# Mutating a nanobody against a DUF4440 domain-containing protein

The target, a DUF4440 domain-containing protein: MLSFCYSLGNAKIRQETVSDQRDEILSLSEKKWKWMMDRQIDSLHVLFDENIVSRQPEIRMDKAGQLDAIKNGNIRYKHINILETDIQIVDNISTLLTKVEFNFLGRKESEIKYVTEVYKKSSNDWKLILFQISPV

The starting nanobody: QVQLQESGGGLVQPGGSLRLSCAASGSSFDIILVGWYRQAPGKQREPVAISLEYGTEGYAEPVKGRFTISRDNAQNKVYLQMNSLKPEDTAVYYCWLISDDGDDFSWGQGTQVTVSS

Predicted complex (target, then binder):
């Protein structure tokens, strides 16, 4: 995305509307990570669409599976650091791609991965409909 | 690496139709998201359409009801059917995708669409 670089690095679309939606999505993503690190299942349950697809490198989970993995501690984040951000908004669908450095609980080395988050606006609320973590 | 090549652009009269194609090639991969954007001369690039796996679609307001995005996962192709074309649709059209390989957005080279009398 060339002058598209209305994302935190670079991009632009219908400036007023896209800027407001972009800020809303970035804020929501930051909340999602905090809720995941703090294992706040009720908040994540509200954020996740009923038909969310979660893709962890080799494992695909539905809503219940993703929530259970967080609830049970199978996925524990100590810290995350967002290195790069790109966002595309089309209609009521927002796609956020980030390059993220992960520090996992109980491990010394960080890992860098791409994270794709797709949000769809229903009524007045954005719901997460896709959550993918991929290797670099 | 997934590589993209758009085709199907050209010159068309107002009210006409074009079908753009985007061929995706590379190592084994699943396409997670696909979309189209366009850039007219002297203007900023703008989104046109998006399609997710499992059938969710979105369209920019100026093209709703006139454009249809579709995909053929067996052939790794993405299409944009453009009907009732208007001069303001004149632009270079680019496809893009995100695959399950975790790359940044993959981008095509673009195809020119010109709508003129």
């Amino acid at each position: 995305m060339l002058s598209f670089c209305y994302s935190l690095g670079n991009a632009k679309i219908r400036q007023e509307t896209v800027s407001d939606q972009r800020d809303e999505i970035l804020s929501l993503s930051e909340k999602k990570w905090k809720w995941m690190m703090d294992r706040q299942i009720d908040s994540l349950h509200v954020l996740f669409d009923e038909n969310i697809v979660s893709r962890q490198p080799e494992i695909r989970m539905d809503k219940a599976g993703q929530l259970d993995a967080i609830k049970n501690g199978n996925i524990r984040y100590k810290h995350i650091n967002i290195l790069e951000t790109d966002i595309q908004i089309v209609d009521n669908i927002s796609t956020l791609l980030t390059k993220v450095e992960f520090n996992f609980l109980g491990r010394k080395e960080s890992e860098i991965k791409y994270v794709t988050e797709v949000y769809k606006k229903s009524s007045n609320d954005w719901k997460l409909i896709l959550f993918q973590i991929s290797p670099v | 690496q997934v590589q993209l090549q758009e085709s199907g652009g050209g010159l068309v009269q107002p009210g006409g139709s074009l079908r753009l194609s985007c061929a995706a090639s590379g190592s084994s991969f699943d396409i997670i998201l696909v979309g189209w954007y366009r850039q007219a001369p002297g203007k900023q690039r703008e989104p046109v359409a998006i399609s997710l796996e499992y059938g969710t679609e979105g369209y920019a307001e100026p093209v709703k009801g006139r454009f249809t995005i579709s995909r053929d996962n067996a052939q790794n192709k993405v299409y944009l059917q453009m009907n009732s074309l208007k001069p303001e649709d004149t632009a270079v059209y680019y496809c893009w995708l995100i695959s399950d390989d975790g790359d940044d957005f993959s981008w095509g080279q673009g195809t020119q669409v010109t709508v003129s009398s």

The site lay mostly on the target's strands. Binder D30, E53 and D100 formed salt bridges with target R55, while hydrophobic binder side chains covered target V90, I93, L97, V118, I129 and L130. Below, residues belong to the binder unless marked as the target's, and numbering is sequential along each chain rather than by an antibody scheme. All structures were computed, and every verdict on binding is a prediction from a modeled interface, not a measurement.

1. G58→R in CDR2 was computed to be strongly unfavorable. Glycine had sat at the edge of target V90, D91 and I93. Arginine may not have fitted there, but the mutant could not be placed reliably, leaving the cause uncertain.

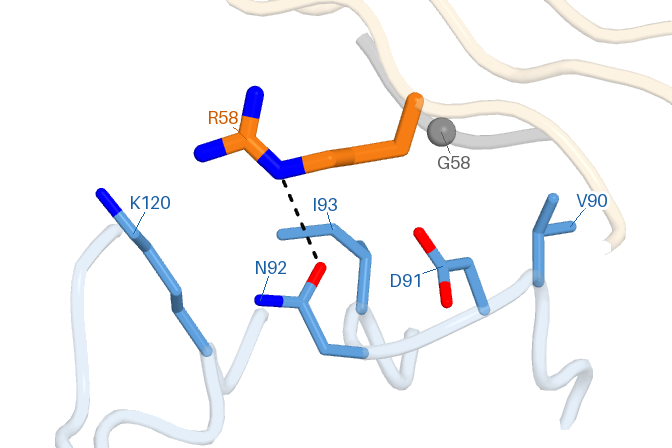
G58→R near target V90, D91 and I93, with the old residue gray, the new orange and target residues blue. Here and below, any dashes link polar atoms that lie close in one sampled model; the text goes by what most predictions agree on, which may be fewer bonds.

2. With L33→V in CDR1, predicted affinity rose sharply, and this mutant became the current lead. Leucine had rested against target T95 and V118; valine kept only the first contact. I98 gained packing against target T116, while T56 left target K120. The shorter hydrophobic side chain may have let neighboring residues settle better.

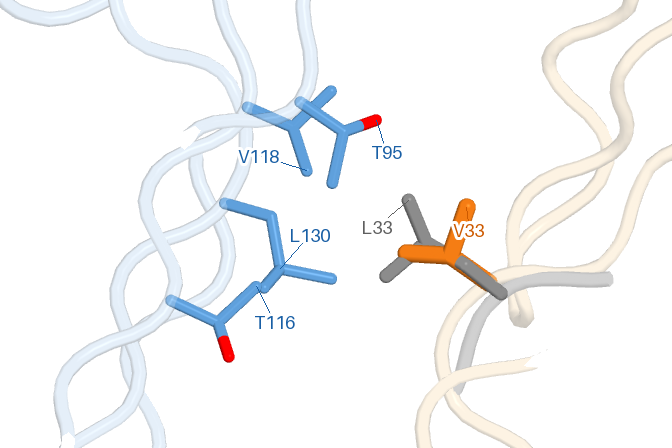
L33→V with target T95, T116, V118 and L130.

3. Predicted affinity fell with D100→E and F105→N in CDR3. Position 100 traded its salt bridge to target R55 for a backbone hydrogen bond to target Q132. Asparagine retained none of the phenyl ring's packing across target D86, Q88, T95 and L97. Either loss could have mattered.

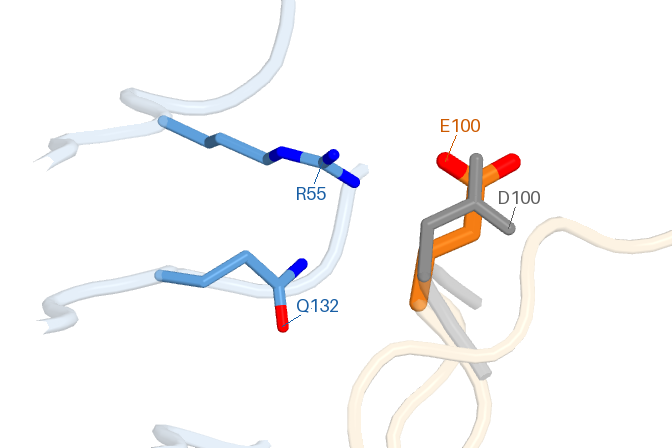
D100→E with target R55 and Q132.

4. D30→E in CDR1 and I98→S in CDR3 were together computed to be very unfavorable. Glutamate preserved the salt bridge to target R55, but serine gave up packing against target T116, and S99 lost its backbone hydrogen bond to target Q132. This suggested a need for hydrophobic bulk at 98, though neither mutation was tested alone.

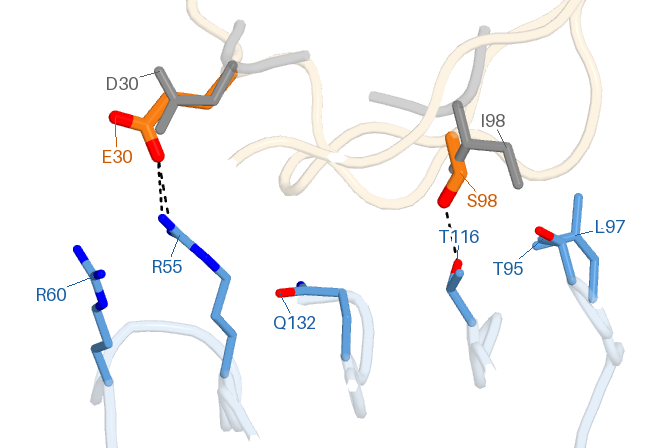
D30→E and I98→S with target R55, L97, T116 and Q132.

5. D101→T and D103→R in CDR3 raised predicted affinity, and both were carried forward. Threonine loosened a contact with target P135, while arginine lay against target Y114 as aspartate had. D100 gained a backbone hydrogen bond to target Q132, and D104 no longer sat close to target D86. A less acidic loop plausibly met less repulsion.

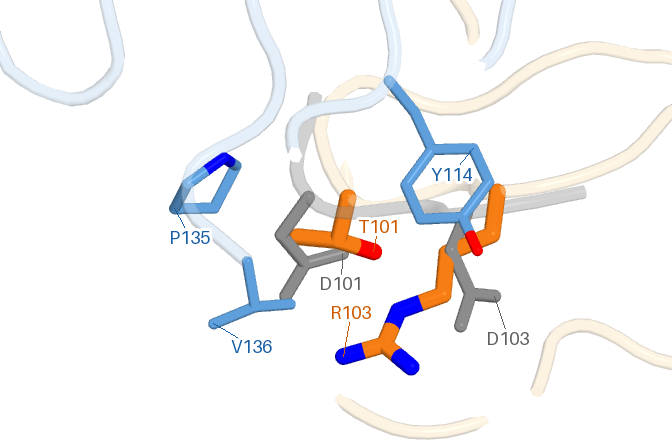
D101→T and D103→R with target Y114, P135 and V136.

6. After I32→F in CDR1 and E57→R in CDR2, predicted affinity fell steeply. Phenylalanine still met target R55 and Q132 but lost target L130; position 57 only grazed target I93 either way. V33's packing on target T95 and D100's salt bridge also disappeared, perhaps because the larger ring displaced its neighbors.

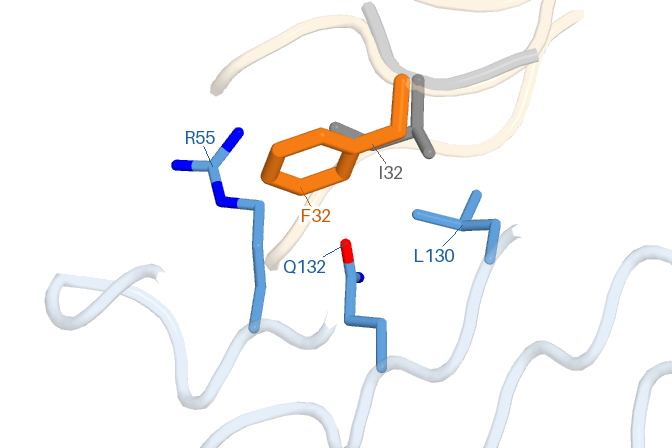
I32→F with target R55, L130 and Q132.

7. Y54→Q in CDR2 with D104→S in CDR3 was computed to be favorable and became the current lead. Glutamine kept tyrosine's contact with target V53 and added a hydrogen bond to the backbone of target I129. Position 104 remained marginal to target L97. The new bond, the removed charge or both may have helped.

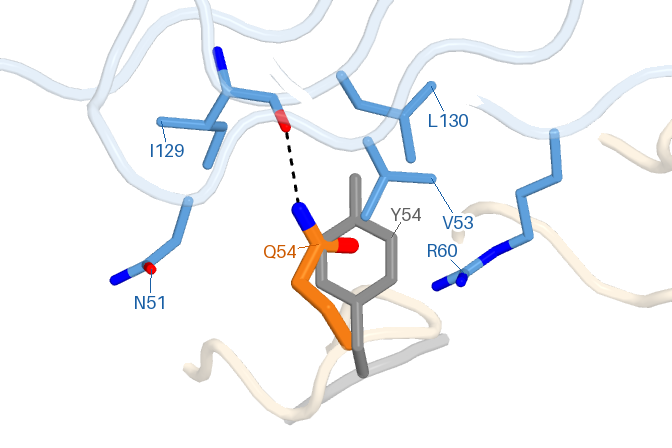
Y54→Q with target V53, R60 and I129.

8. F105→I left predicted affinity essentially unchanged and was not kept. The ring had spanned target D86, I87, Q88, T95 and L97, whereas isoleucine reached only target Q88. The contacts did not explain why this loss cost so little.

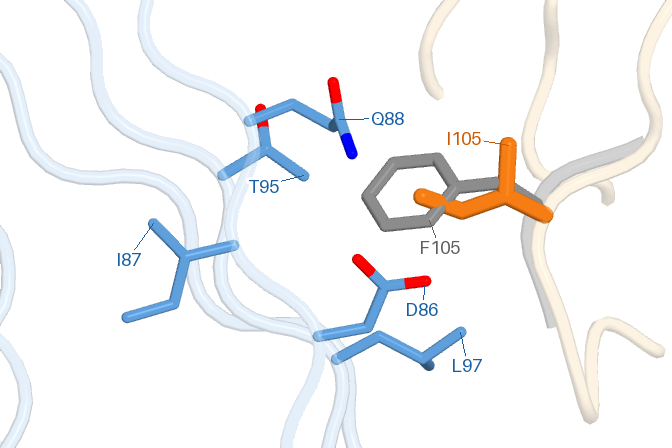
F105→I with target D86, I87, Q88, T95 and L97.

9. Y59→R in CDR2 was computed to be neutral, so tyrosine stayed. Its backbone hydrogen bond to target D91 was lost in the mutant, while T56 gained packing against target I129. The bond was apparently dispensable or compensated for.

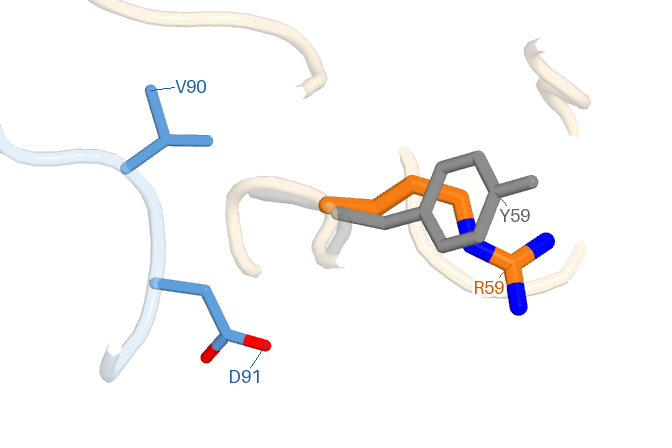
Y59→R with target V90 and D91.

10. V33→D with Y59→M produced a large fall in predicted affinity. Aspartate abandoned target T95 and only brushed target V118 and L130, a hydrophobic setting probably ill suited to a charge. Methionine lost the backbone bond to target D91. Contacts shifted widely: R45 gained a salt bridge to target D86, but D30 lost its own to target R55.

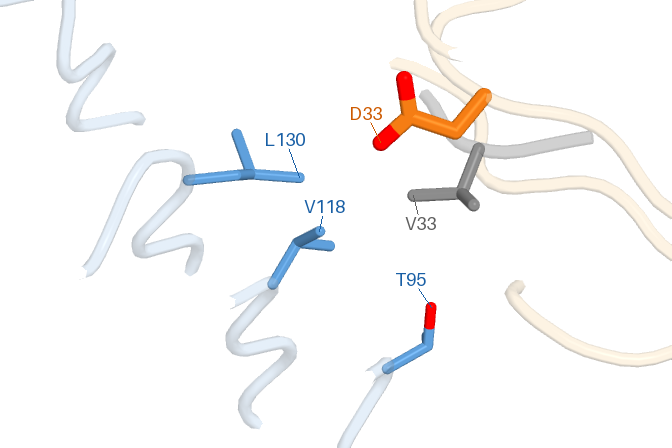
V33→D with target T95, V118 and L130.

11. Predicted affinity held steady with T56→I and G58→S in CDR2, and neither was retained. Position 56 stayed peripheral. Unlike glycine, serine hydrogen-bonded to target D91 and N92 and packed against target I93, although Y59 lost its backbone bond. Position 58 seemed to have room for a small side chain.

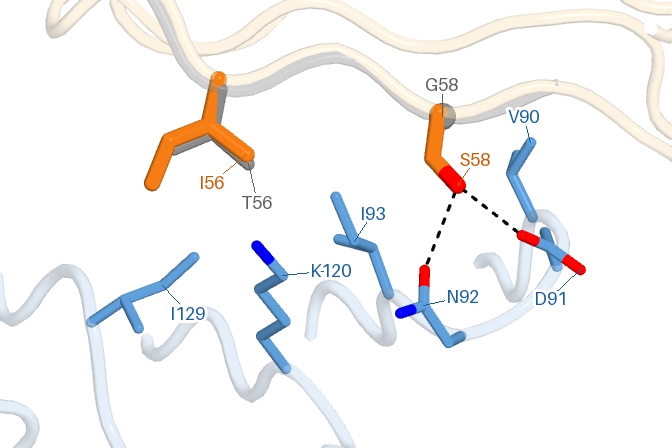
T56→I and G58→S with target D91, N92, I93, K120 and I129.

12. D100→P and R103→L were computed to be unfavorable. Proline could not replace the salt bridge to target R55, and leucine lost arginine's contact with target Y114. G102's backbone hydrogen bond to target S134 also vanished, suggesting that CDR3 had shifted.

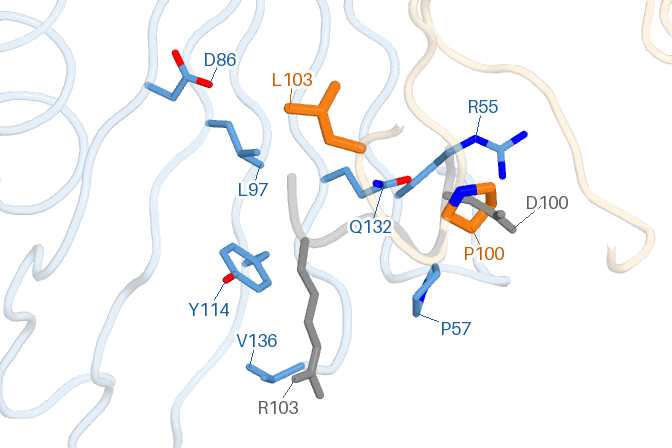
D100→P and R103→L with target R55, Y114 and Q132.

13. V33→I together with I50→D in CDR2 lowered predicted affinity greatly. In the current lead, V33 met target T95 and I50 covered target V90 and I93. No dependable bound arrangement emerged for the mutant, so crowding at 33 and a buried charge at 50 remained only possibilities.

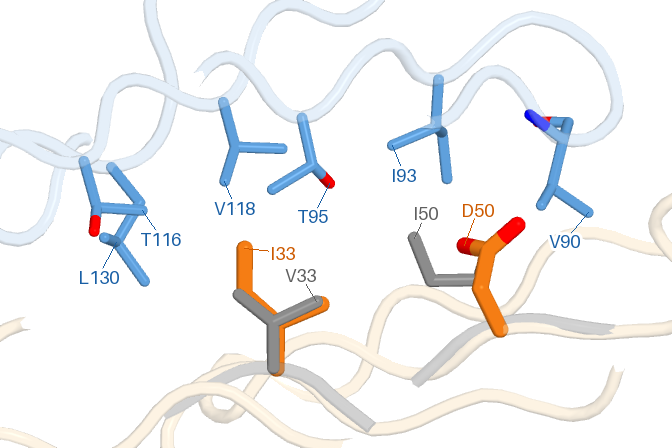
V33→I and I50→D laid onto the earlier design's pose, with target V90, I93, T95 and V118.

14. L52→F in CDR2 and S104→F were computed to be highly unfavorable. F52 added target L130 to leucine's contacts with target V118 and I129, while F104 found no stable partner. However, Q54 lost both its packing and its hydrogen bond, and G102 lost its bond to target S134. Added bulk may have disturbed the surrounding fit.

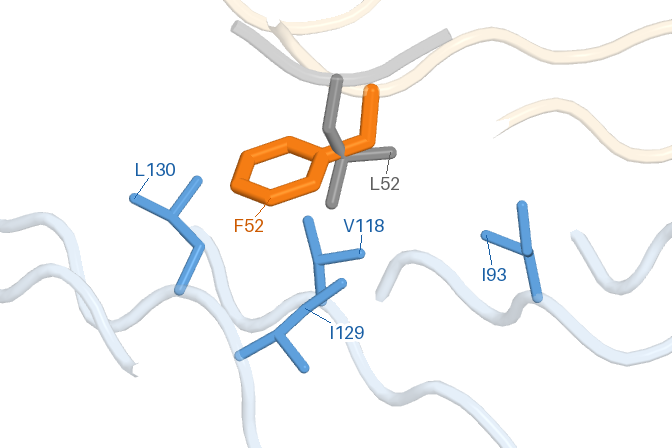
L52→F with target I93, V118, I129 and L130.

15. Predicted affinity fell sharply with V33→S and F105→N. Valine had touched target T95 and phenylalanine the patch around target Q88, but neither polar replacement held a lasting contact. W107 also left target Q88. Lost hydrophobic packing was a likely cause, though each mutation's share was unresolved.

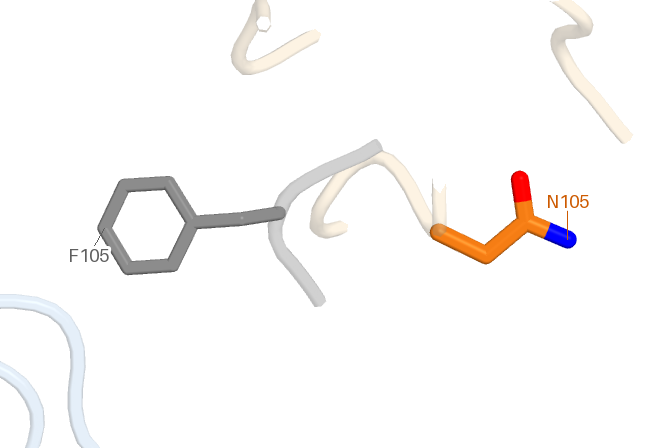
F105→N, with the old binder laid onto the new pose and no target residue near enough to draw.

16. With E53→S in CDR2 and R103→E, predicted affinity fell. Serine removed a salt bridge to target R55, and those from D30 and D100 went too, hinting that the acidic cluster worked as a unit. Glutamate at 103 also scarcely reached target Y114, where arginine had packed.

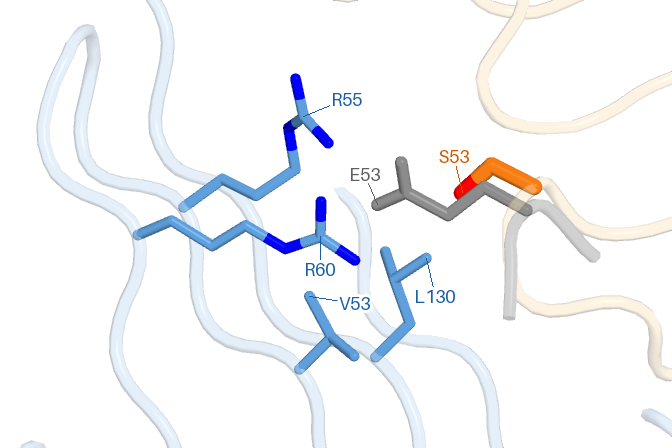
E53→S with target V53, R55, R60 and L130.

17. I32→T made no appreciable difference to predicted affinity and was not adopted. Threonine stayed against target R55 but exchanged target L130 for packing and a hydrogen bond with target Q132. The polar contact may have offset the hydrophobic one it replaced.

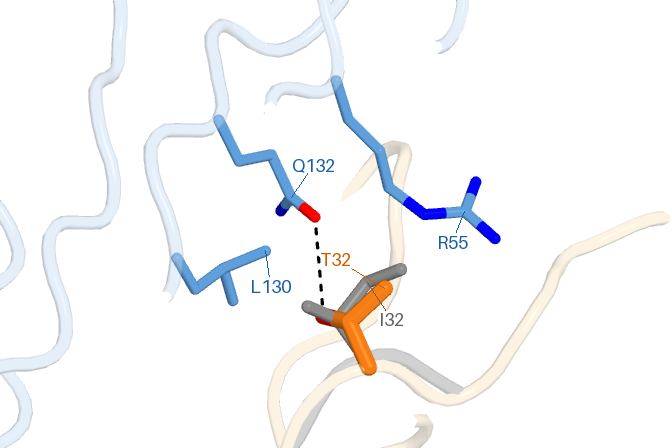
I32→T with target R55, L130 and Q132.

The best design overall was mutant 7, carrying L33→V, Y54→Q, D101→T, D103→R and D104→S. Its interface was modeled with confidence, and its predicted affinity was far above that of the start.

Its sequence: QVQLQESGGGLVQPGGSLRLSCAASGSSFDIIVVGWYRQAPGKQREPVAISLEQGTEGYAEPVKGRFTISRDNAQNKVYLQMNSLKPEDTAVYYCWLISDTGRSFSWGQGTQVTVSS

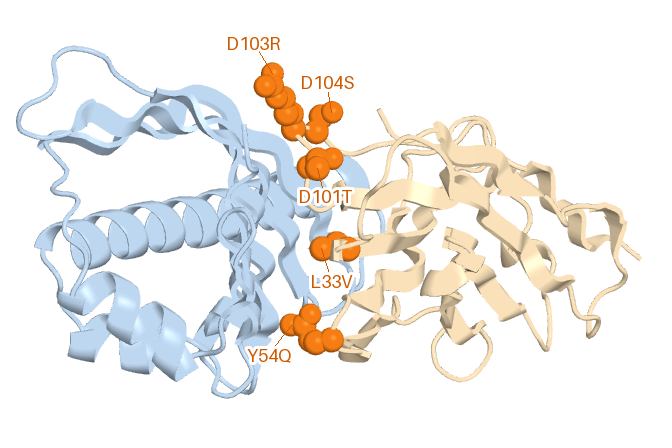
The final complex, with the target pale blue, the binder pale orange and side chains differing from the start as orange spheres.

Against this target, the predictions favored acidic side chains at 30, 53 and 100 around target R55, beside moderately sized hydrophobic ones: V33 on target T95, I50 on target V90 and I93, L52 on target V118 and I129, and I98 on target L97 and T116. Only valine at 33 was isolated as an improvement. In paired mutations, the predictions also favored a hydrogen-bonding glutamine at 54 and a less acidic stretch from 101 to 104, with R103 against target Y114. Position 105 accepted phenylalanine or isoleucine, and 32 accepted isoleucine or threonine.

The predictions disfavored arginine at 58, where small residues fitted. With less certainty, because the mutations came in pairs, they also argued against phenylalanine at 32 or 52, polar or charged replacements at 33, 50, 98 or 105, and breaking the salt bridges to target R55.